Fitting a nanobody to a helix and loop of a KwaB-like protein

How does a binder hold a surface that mixes charged, polar and oily groups? This site offers a helix bearing glutamates, serines, an isoleucine and a methionine, next to a loop with exposed backbone. Polar groups must give up water to be buried and need partners in return, while oily ones need a close fit. The target is a Kiwa anti-phage protein KwaB-like domain-containing protein from Gammaproteobacteria, and the binder is a nanobody. Every structure and binding verdict here comes from computation, not experiment.

The target sequence is MRSGKGVFFTTHKTRVVKMTDDVLRLNNNFIFAKIGQSYLINNINAFEKELGFDKIIHTKAEQYSSSIESRGLVHNLEKFNKRLKNETHFARKFVKVFKNSAVIEQELSNEEIISFAMSKSFYENKLKLTADGNQFDLNSIQRCSYFLQLLDDEFLKSELTGMNYIARAKDRASS

The starting nanobody is DVQLVESGGGLVQPGGSLRLSCAASESISGINFLAWYRQGPGEQRELVAVISNSGLGNYADSVKGRFTISRDNAKNMVYLLMSNLRPEDTAVYYCNRVQGEPWGQGTQVTVSS

In silico complex, binder last:
């Protein structure tokens, strides 16, 4: 449902207040509203653009890509960076992975990441290393996607069944 | 071009052990990841274990806890110590650099009761 106008709201001392000065004003298109304790989002993509989230996400993705480049895990980031620049979904996933993934959080070494990937037939068949074996060669769109999947720690084994899964969405559980 | 020659296979009873050896024709100190693969009758070749130049090993789920990969860069050797062997471990075993070609002749391991 679209309207001609949108307004930013924030909560201060349990009251809804109109955001001021440091808040992007919405244009004539309704993007979202707060109704009681619920939010109604008319268009998620327009919501993100009107708030400048796309630019923030792409800026963060570029910064995090520089971190990947500096550790030497990937031979050539040209195609990967092009996807980060042009595909908001890809950039958002990369930013989320860099903030939340256990692979990043535990600071696994390049050797640990590569050794794991090559020990799994799924990744060995989909990812290519440079000839010296020290870096991933991301010279295709598909390889960029599988590399990001690997960094997102998506290859999981069920303790109950022994089955392997690609878990695109997961919450951490305490033991 | 590094040639890798596998040896040490044989016939063994279930629960037994074998150590496979892989001799390289040239220095392996410049090869980051070396691996053992196996191919059973009528099956596709599968990765069994991989080892990095620093000695970091990783294993296929089917052999984890039973097999140990090691390398000796000074002797240009890669090893696979297989313990608690099972009939399903019966295969031709190959040594190669990760994602490398060509393949050697392999060494036959047969586990039978």
């Amino acid at each position: 449902m679209r309207s001609g106008k949108g307004v930013f709201f924030t909560t201060h001392k349990t009251r809804v207040v109109k955001m001021t000065d440091d808040v992007l004003r919405l244009n004539n298109n309704f993007i979202f509203a707060k109704i009681g304790q619920s939010y109604l989002i008319n268009n998620i993509n327009a919501f993100e653009k009107e708030l400048g989230f796309d630019k923030i996400i792409h800026t963060k993705a570029e910064q995090y890509s520089s971190s990947i480049e500096s550790r030497g895990l990937v031979h050539n980031l040209e195609k990967f960076n092009k996807r980060l620049k042009n595909e908001t979904h890809f950039a958002r996933k990369f930013v989320k992975v860099f903030k939340n993934s256990a692979v990043i959080e535990q600071e696994l070494s390049n050797e640990e990441i590569i050794s794991f990937a090559m020990s799994k037939s799924f990744y060995e068949n989909k990812l290519k290393l440079t000839a010296d074996g020290n870096q991933f060669d991301l010279n295709s769109i598909q390889r960029c996607s599988y590399f990001l999947q690997l960094l997102d720690d998506e290859f999981l084994k069920s303790e109950l069944t022994g089955m392997n899964y690609i878990a695109r969405a997961k919450d951490r559980a305490s033991s | 071009d590094v040639q890798l020659v596998e040896s040490g296979g044989g016939l063994v009873q279930p629960g037994g052990s074998l150590r496979l050896s892989c001799a390289a024709s040239e220095s392996i100190s410049g090869i980051n990841f070396l691996a053992w693969y196996r191919q059973g009758p009528g099956e596709q070749r599968e990765l069994v274990a991989v080892i990095s130049n620093s000695g970091l090993g990783n294993y296929a789920d089917s052999v984890k806890g039973r097999f140990t990969i090691s390398r000796d860069n000074a002797k240009n050797m890669v090893y696979l110590l297989m313990s608690n062997l099972r009939p399903e471990d019966t295969a031709v075993y190959y040594c190669n650099r990760v994602q490398g070609e060509p393949w050697g002749q392999g060494t036959q391991v047969t586990v039978s009761s």

Numbering is sequential along each chain, not by an antibody scheme. All binder residues discussed are numbered below 100, and all target residues above it. Each step mutates the incumbent, the best design so far.

The first step puts aspartate in place of Phe33, arginine in place of Gly57 and leucine in place of Gln99. In CDR1, Phe33 rests against the target's Glu111, Ile114, Ser115 and Gly133, while Gly57 in CDR2 grazes Ser115. In CDR3, Gln99 lies against Met118 and Lys128 and hydrogen-bonds to the backbone of Glu124, Leu127 and Leu129. What is the expected outcome? Binding is likely much impaired, and the model cannot place the binder reliably. Aspartate brings negative charge toward Glu111 and leucine cannot make glutamine's bonds, so either could contribute.

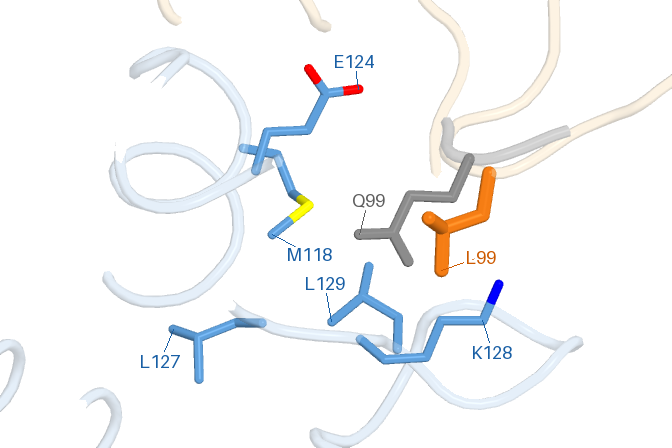
Leucine in place of Gln99, laid onto the earlier pose near Met118, Glu124 and Leu127 to Leu129, with the old side chain gray, the new one orange and target residues blue. Dashes in these pictures mark polar contacts in a single prediction; the discussion ignores those that don't recur across predictions.

Next come serine in place of Asn32, tyrosine in place of Ser52 and arginine in place of Gln99. Asn32 touches the target's Gly133 and bonds to Asn134, Ser52 bonds to Glu111, and Gln99 holds the target's backbone. Do these mutations sacrifice binding strength? Yes, predicted strength falls sharply, again without a trustworthy pose. Arginine can donate hydrogen bonds, but may be too long for glutamine's niche, and tyrosine may crowd Glu111.

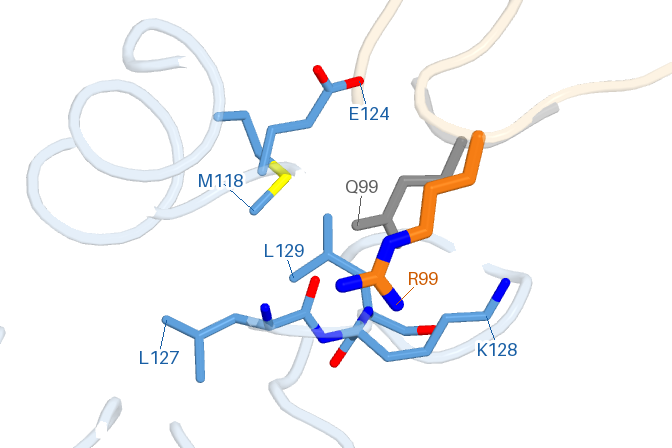
Arginine in place of Gln99, laid onto the earlier pose near Met118, Glu124 and Leu127 to Leu129.

Now try serine in place of Phe33, phenylalanine in place of Leu56 and asparagine in place of Gly57. All three old residues meet the target's helix, with Leu56 lying across Glu111, Glu112 and Ser115. Is modelled binding lower or higher? Far lower. Ser33 and Phe56 only brush the helix, Asn57 has no lasting contact, and the binder loses hydrogen bonds from Ser52 and Ser54 to Glu111 and from Asn58 to Ser115. Poorer packing plausibly loosens the neighboring polar contacts.

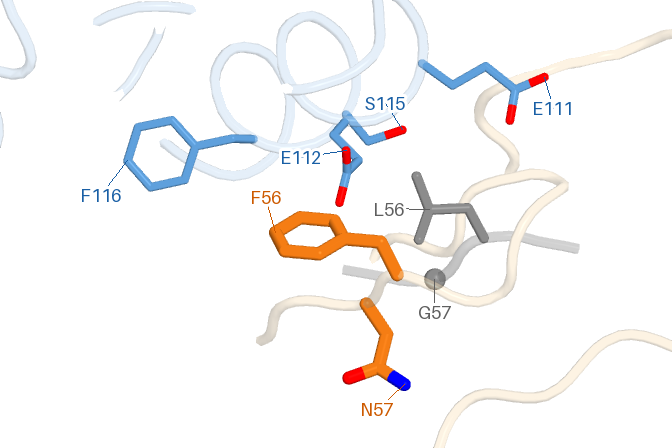
Phenylalanine in place of Leu56 and asparagine in place of Gly57, beside Glu111, Glu112, Ser115 and Phe116.

Is the binder improved by leucine in place of Asn32, lysine in place of Ser52 and tryptophan in place of Gln99, which bond to Asn134, Glu111 and the target's backbone respectively? It appears not: predicted binding is far worse, and no dependable pose emerges. Lysine could in principle pair with Glu111, but all three replacements may fit poorly where compact polar groups sat.

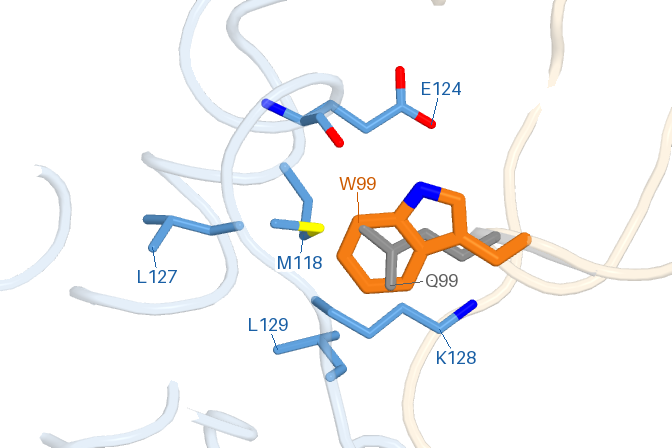
Tryptophan in place of Gln99, laid onto the earlier pose near Met118, Glu124 and Leu127 to Leu129.

Consider glutamine in place of Leu56 and threonine in place of Asn58. Leu56 covers the helix's two glutamates and Ser115, while Asn58 touches Ser119 and bonds to Ser115. Where does this variant stand? Behind the incumbent in predicted binding. Gln56 only skims the glutamates, and Thr58 touches both serines without the hydrogen bond. The cost probably comes from thinner nonpolar cover, the missing bond, or both.

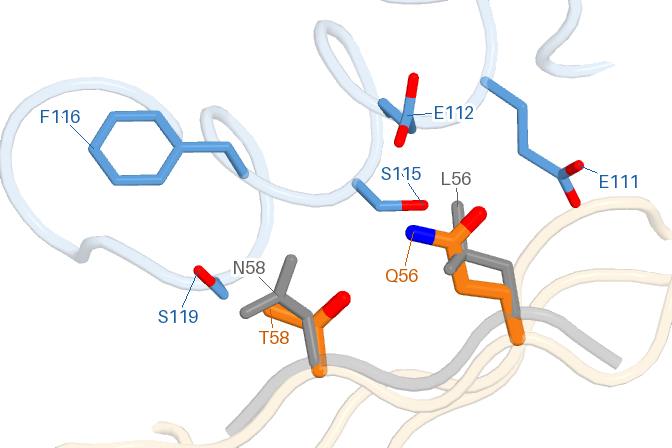
Threonine in place of Asn58 and glutamine in place of Leu56, beside Glu111, Glu112, Ser115, Phe116 and Ser119.

Another step puts glycine in place of both Asn32 and Ser52, the partners of the target's Asn134 and Glu111. What outcome should we expect? Binding is likely improved, and this design becomes the incumbent. Gly32 makes a backbone-to-backbone hydrogen bond with Asp132. Gly52 hardly meets Glu111, but the backbone of the binder's Asn53 and Ser54 now bonds to it, although Leu56 leaves Ser115. Removing side chains seems to let the main chain approach more closely, though neither glycine can be credited alone.

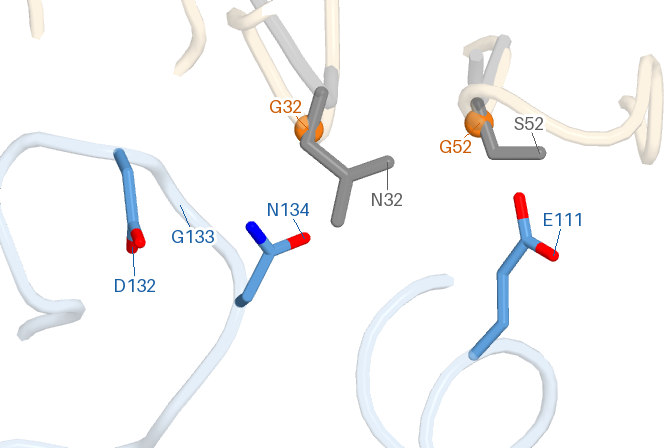
Glycine in place of Asn32 and Ser52, beside Glu111, Asp132, Gly133 and Asn134.

Take methionine in place of Gly32, isoleucine in place of Phe33 and threonine in place of Ser54. Gly32 bonds to Asp132, Phe33 covers Glu111, Ile114 and Ser115, and Ser54 holds Glu111 through backbone and side chain. Is binding strength sacrificed? Yes, the prediction is weaker. Thr54 keeps both bonds, but Met32 trades its backbone bond for contact with Glu111, Ile114 and Asn134. Ile33 reaches only Ser115, and Leu56 slips off Glu111. Methionine's added surface apparently fails to repay these losses.

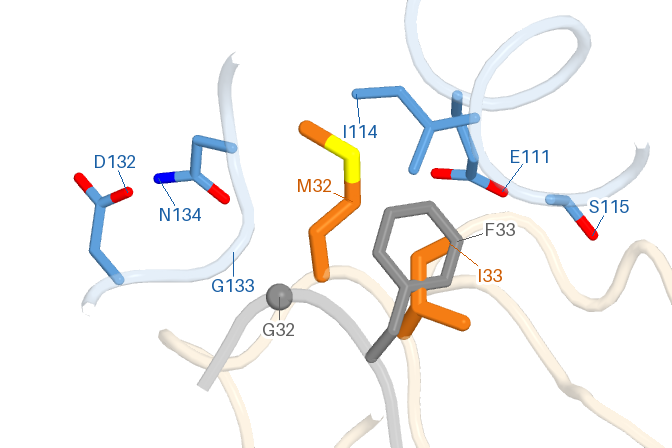
Methionine in place of Gly32 and isoleucine in place of Phe33, beside Glu111, Ile114, Ser115 and Asp132 to Asn134.

Within CDR2 come isoleucine in place of Val50, arginine in place of Asn53 and methionine in place of Tyr59. Val50 touches the target's Ser119, Asn53 bonds to Glu111 through its backbone, and Tyr59 has no stable contact. Is predicted binding lower or higher? Higher, and all three mutations are carried forward. Ile50 lightly meets Ser115 and Met118, Arg53 keeps the backbone bond, and Met59 stays clear. The binder's Gly30 gains a backbone bond to Asn134, while Asn58 leaves Ser119. Arginine may suit the acidic surroundings, but no salt bridge to it appears, and the contacts do not clearly explain the gain.

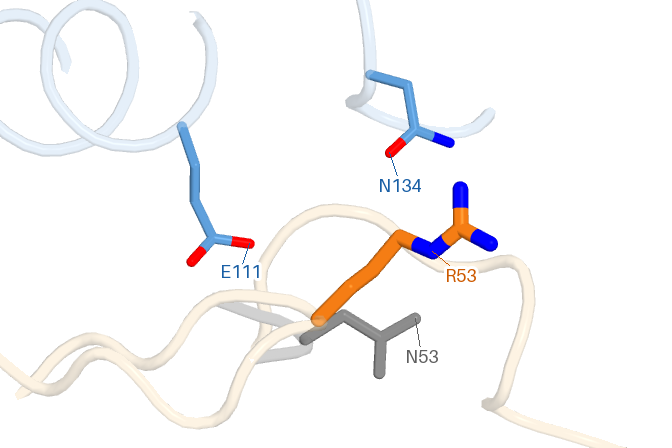
Arginine in place of Asn53, with the target's Glu111 and Asn134.

Gly30 now bonds to Asn134, Phe33 lies on the helix and Asn58 grazes Ser115. Is the binder improved by asparagine in place of Gly30, tyrosine in place of Phe33 and aspartate in place of Asn58? It appears not, as computed binding worsens greatly. Tyr33 keeps the ring's contacts and adds Gly133, but Asn30 merely brushes Asp132 and Asp58 loses touch. The backbone bonds from Arg53 and Ser54 to Glu111 also vanish, suggesting that CDR2 has shifted.

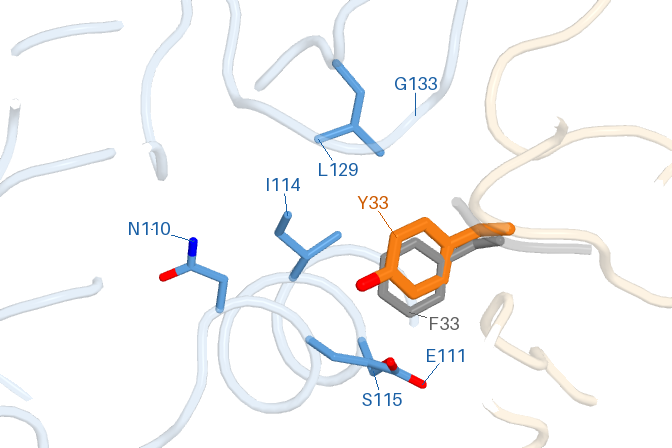
Tyrosine in place of Phe33, among Asn110, Glu111, Ile114, Ser115, Leu129 and Gly133.

Gly32 and Arg97 bond to the target's backbone at Asp132 and Ala131. Where does a variant with tyrosine in place of Gly32 and phenylalanine in place of Arg97 stand? It is predicted to trail the incumbent. Tyr32 leans on Asn134, Phe97 finds no steady partner, and the backbone bonds of Gly30 and Arg53 go too. Gains elsewhere, including a salt bridge from the binder's Asp61 to Lys120, seem unable to replace the lost hydrogen bonds.

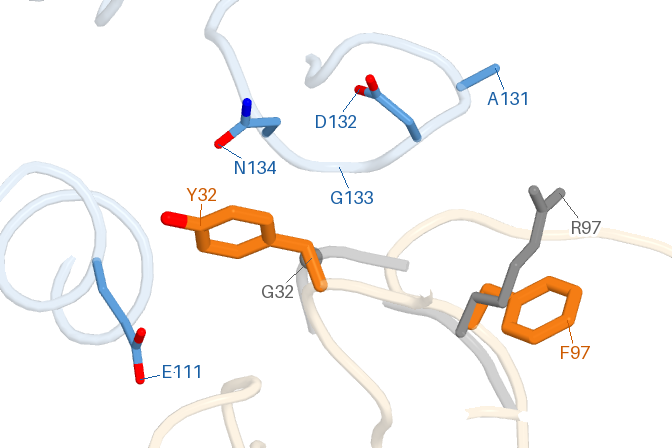
Tyrosine in place of Gly32 and phenylalanine in place of Arg97, beside Glu111 and Ala131 to Asn134.

What is the expected result of glutamate in place of Gly52, which just reaches Glu111, and isoleucine in place of Leu56, which rests on it? Binding is likely much impaired. Glu52 presses against the like-charged Glu111, Ile56 loses contact, and all the bonds from Arg53 and Ser54 to Glu111 disappear. Crowding at position 52, compounded by repulsion, is a plausible cause.

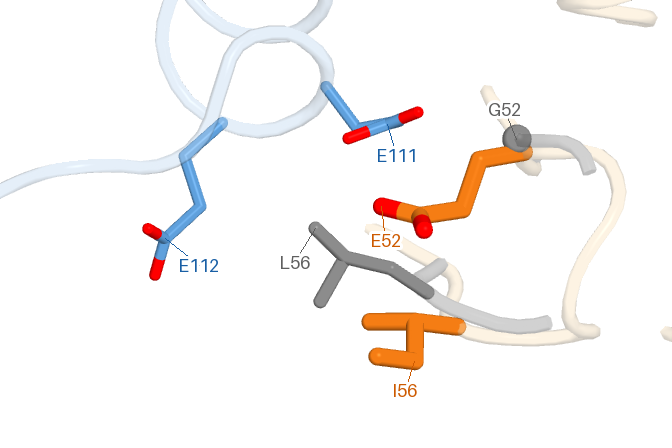
Glutamate in place of Gly52 and isoleucine in place of Leu56, beside Glu111 and Glu112.

In CDR1, try serine in place of Gly30, arginine in place of Gly32 and tyrosine in place of Phe33. The glycines bond to Asn134 and Asp132, and the ring covers the helix. Does this sacrifice strength? Yes, modelled binding drops. Arg32 bonds to Asn134 and Tyr33 exchanges Ser115 for Gly133, but both glycine bonds are gone, along with Arg53's bond to Glu111 and Asp61's salt bridge to Lys157. One new side-chain bond is probably too little compensation.

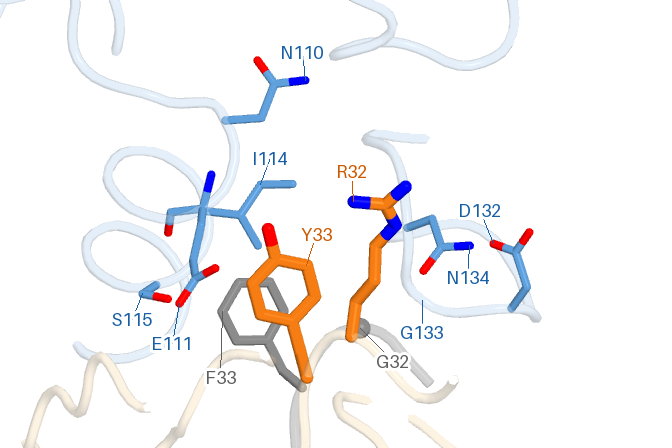
Tyrosine in place of Phe33 and arginine in place of Gly32, beside Glu111, Ile114, Ser115 and Asp132 to Asn134.

Suppose we put tyrosine in place of Phe33, aspartate in place of Ser54 and proline in place of Val98. Phe33 sits on the helix, Ser54 bonds twice to Glu111, and Val98 touches Met118. Is predicted binding lower or higher? Much lower, with no reliable placement. Aspartate may repel Glu111, and proline may distort CDR3 just before Gln99.

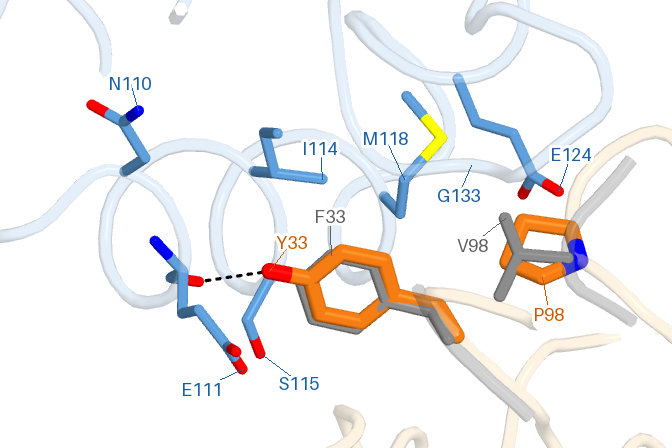
Tyrosine in place of Phe33 and proline in place of Val98, beside Glu111, Ile114, Ser115, Met118, Glu124 and Gly133.

Gly32 bonds to Asp132, and Ile50 brushes Ser115 and Met118. Is the binder improved by proline in place of both? It appears not: expected binding falls steeply. Pro32 lies along Asp132 to Asn134, Pro50 meets Met118 and Ser119, and Asp61 gains polar contacts. Yet position 32 loses its hydrogen bond, as do Gly30 and Arg97. Proline is rigid and lacks a backbone NH, which likely suits this target loop poorly.

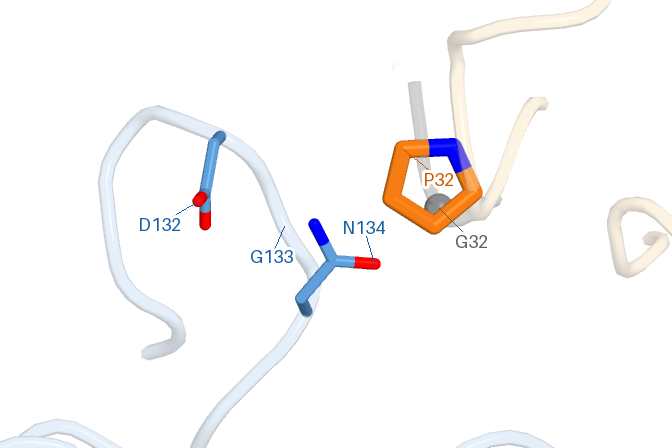
Proline in place of Gly32, beside Asp132, Gly133 and Asn134.

Where do we stand with serine in place of Gly30, alanine in place of Gly32 and tyrosine in place of Gly52, at positions meeting Asn134, Asp132 and Glu111? Far behind the incumbent, by prediction. Ser30 makes no steady contact and Ala32 touches Gly133, neither keeping its backbone bond. Tyr52 rests on Glu111, but Arg53 and Ser54 lose all their bonds to it, again suggesting that bulk here pushes CDR2 away.

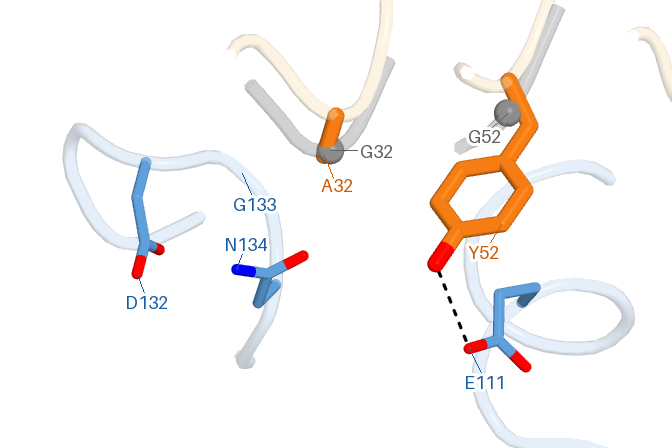
Alanine in place of Gly32 and tyrosine in place of Gly52, beside Glu111, Asp132, Gly133 and Asn134.

The best design overall carries Gly32, Ile50, Gly52, Arg53 and Met59. Its interface is modelled with confidence, and it is predicted to bind better than the start. Its sequence is DVQLVESGGGLVQPGGSLRLSCAASESISGIGFLAWYRQGPGEQRELVAIIGRSGLGNMADSVKGRFTISRDNAKNMVYLLMSNLRPEDTAVYYCNRVQGEPWGQGTQVTVSS

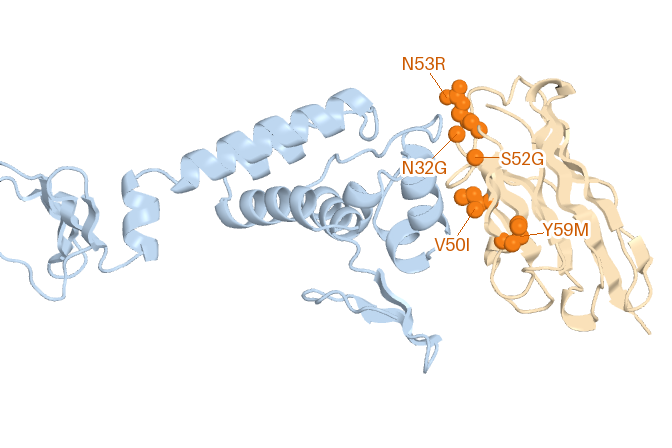
The whole final complex, with the target pale blue, the binder pale orange and side chains that differ from the start as orange spheres.

So what does this target want? The predictions favor a close backbone approach: glycines at binder positions 30 and 32 bonding to Asn134 and Asp132, and glycine at 52 leaving room for the backbone of 53 and 54 to reach Glu111, helped by a small hydroxyl side chain at 54. They favor Phe33 and Leu56 against the helix, Val98 against Met118, and Arg97 and Gln99 bonding to the target's exposed backbone. In the framework, Leu47 touches Ser119 and Asp61 pairs with Lys157, though neither is tested by mutation.

They disfavor bulk at 52, side chains at 30 and 32, acids near Glu111, prolines at the interface and replacements for Phe33 or Gln99. Because every step changes several residues, each single-position preference remains an inference, but added surface contact repeatedly fails to make up for lost backbone hydrogen bonds.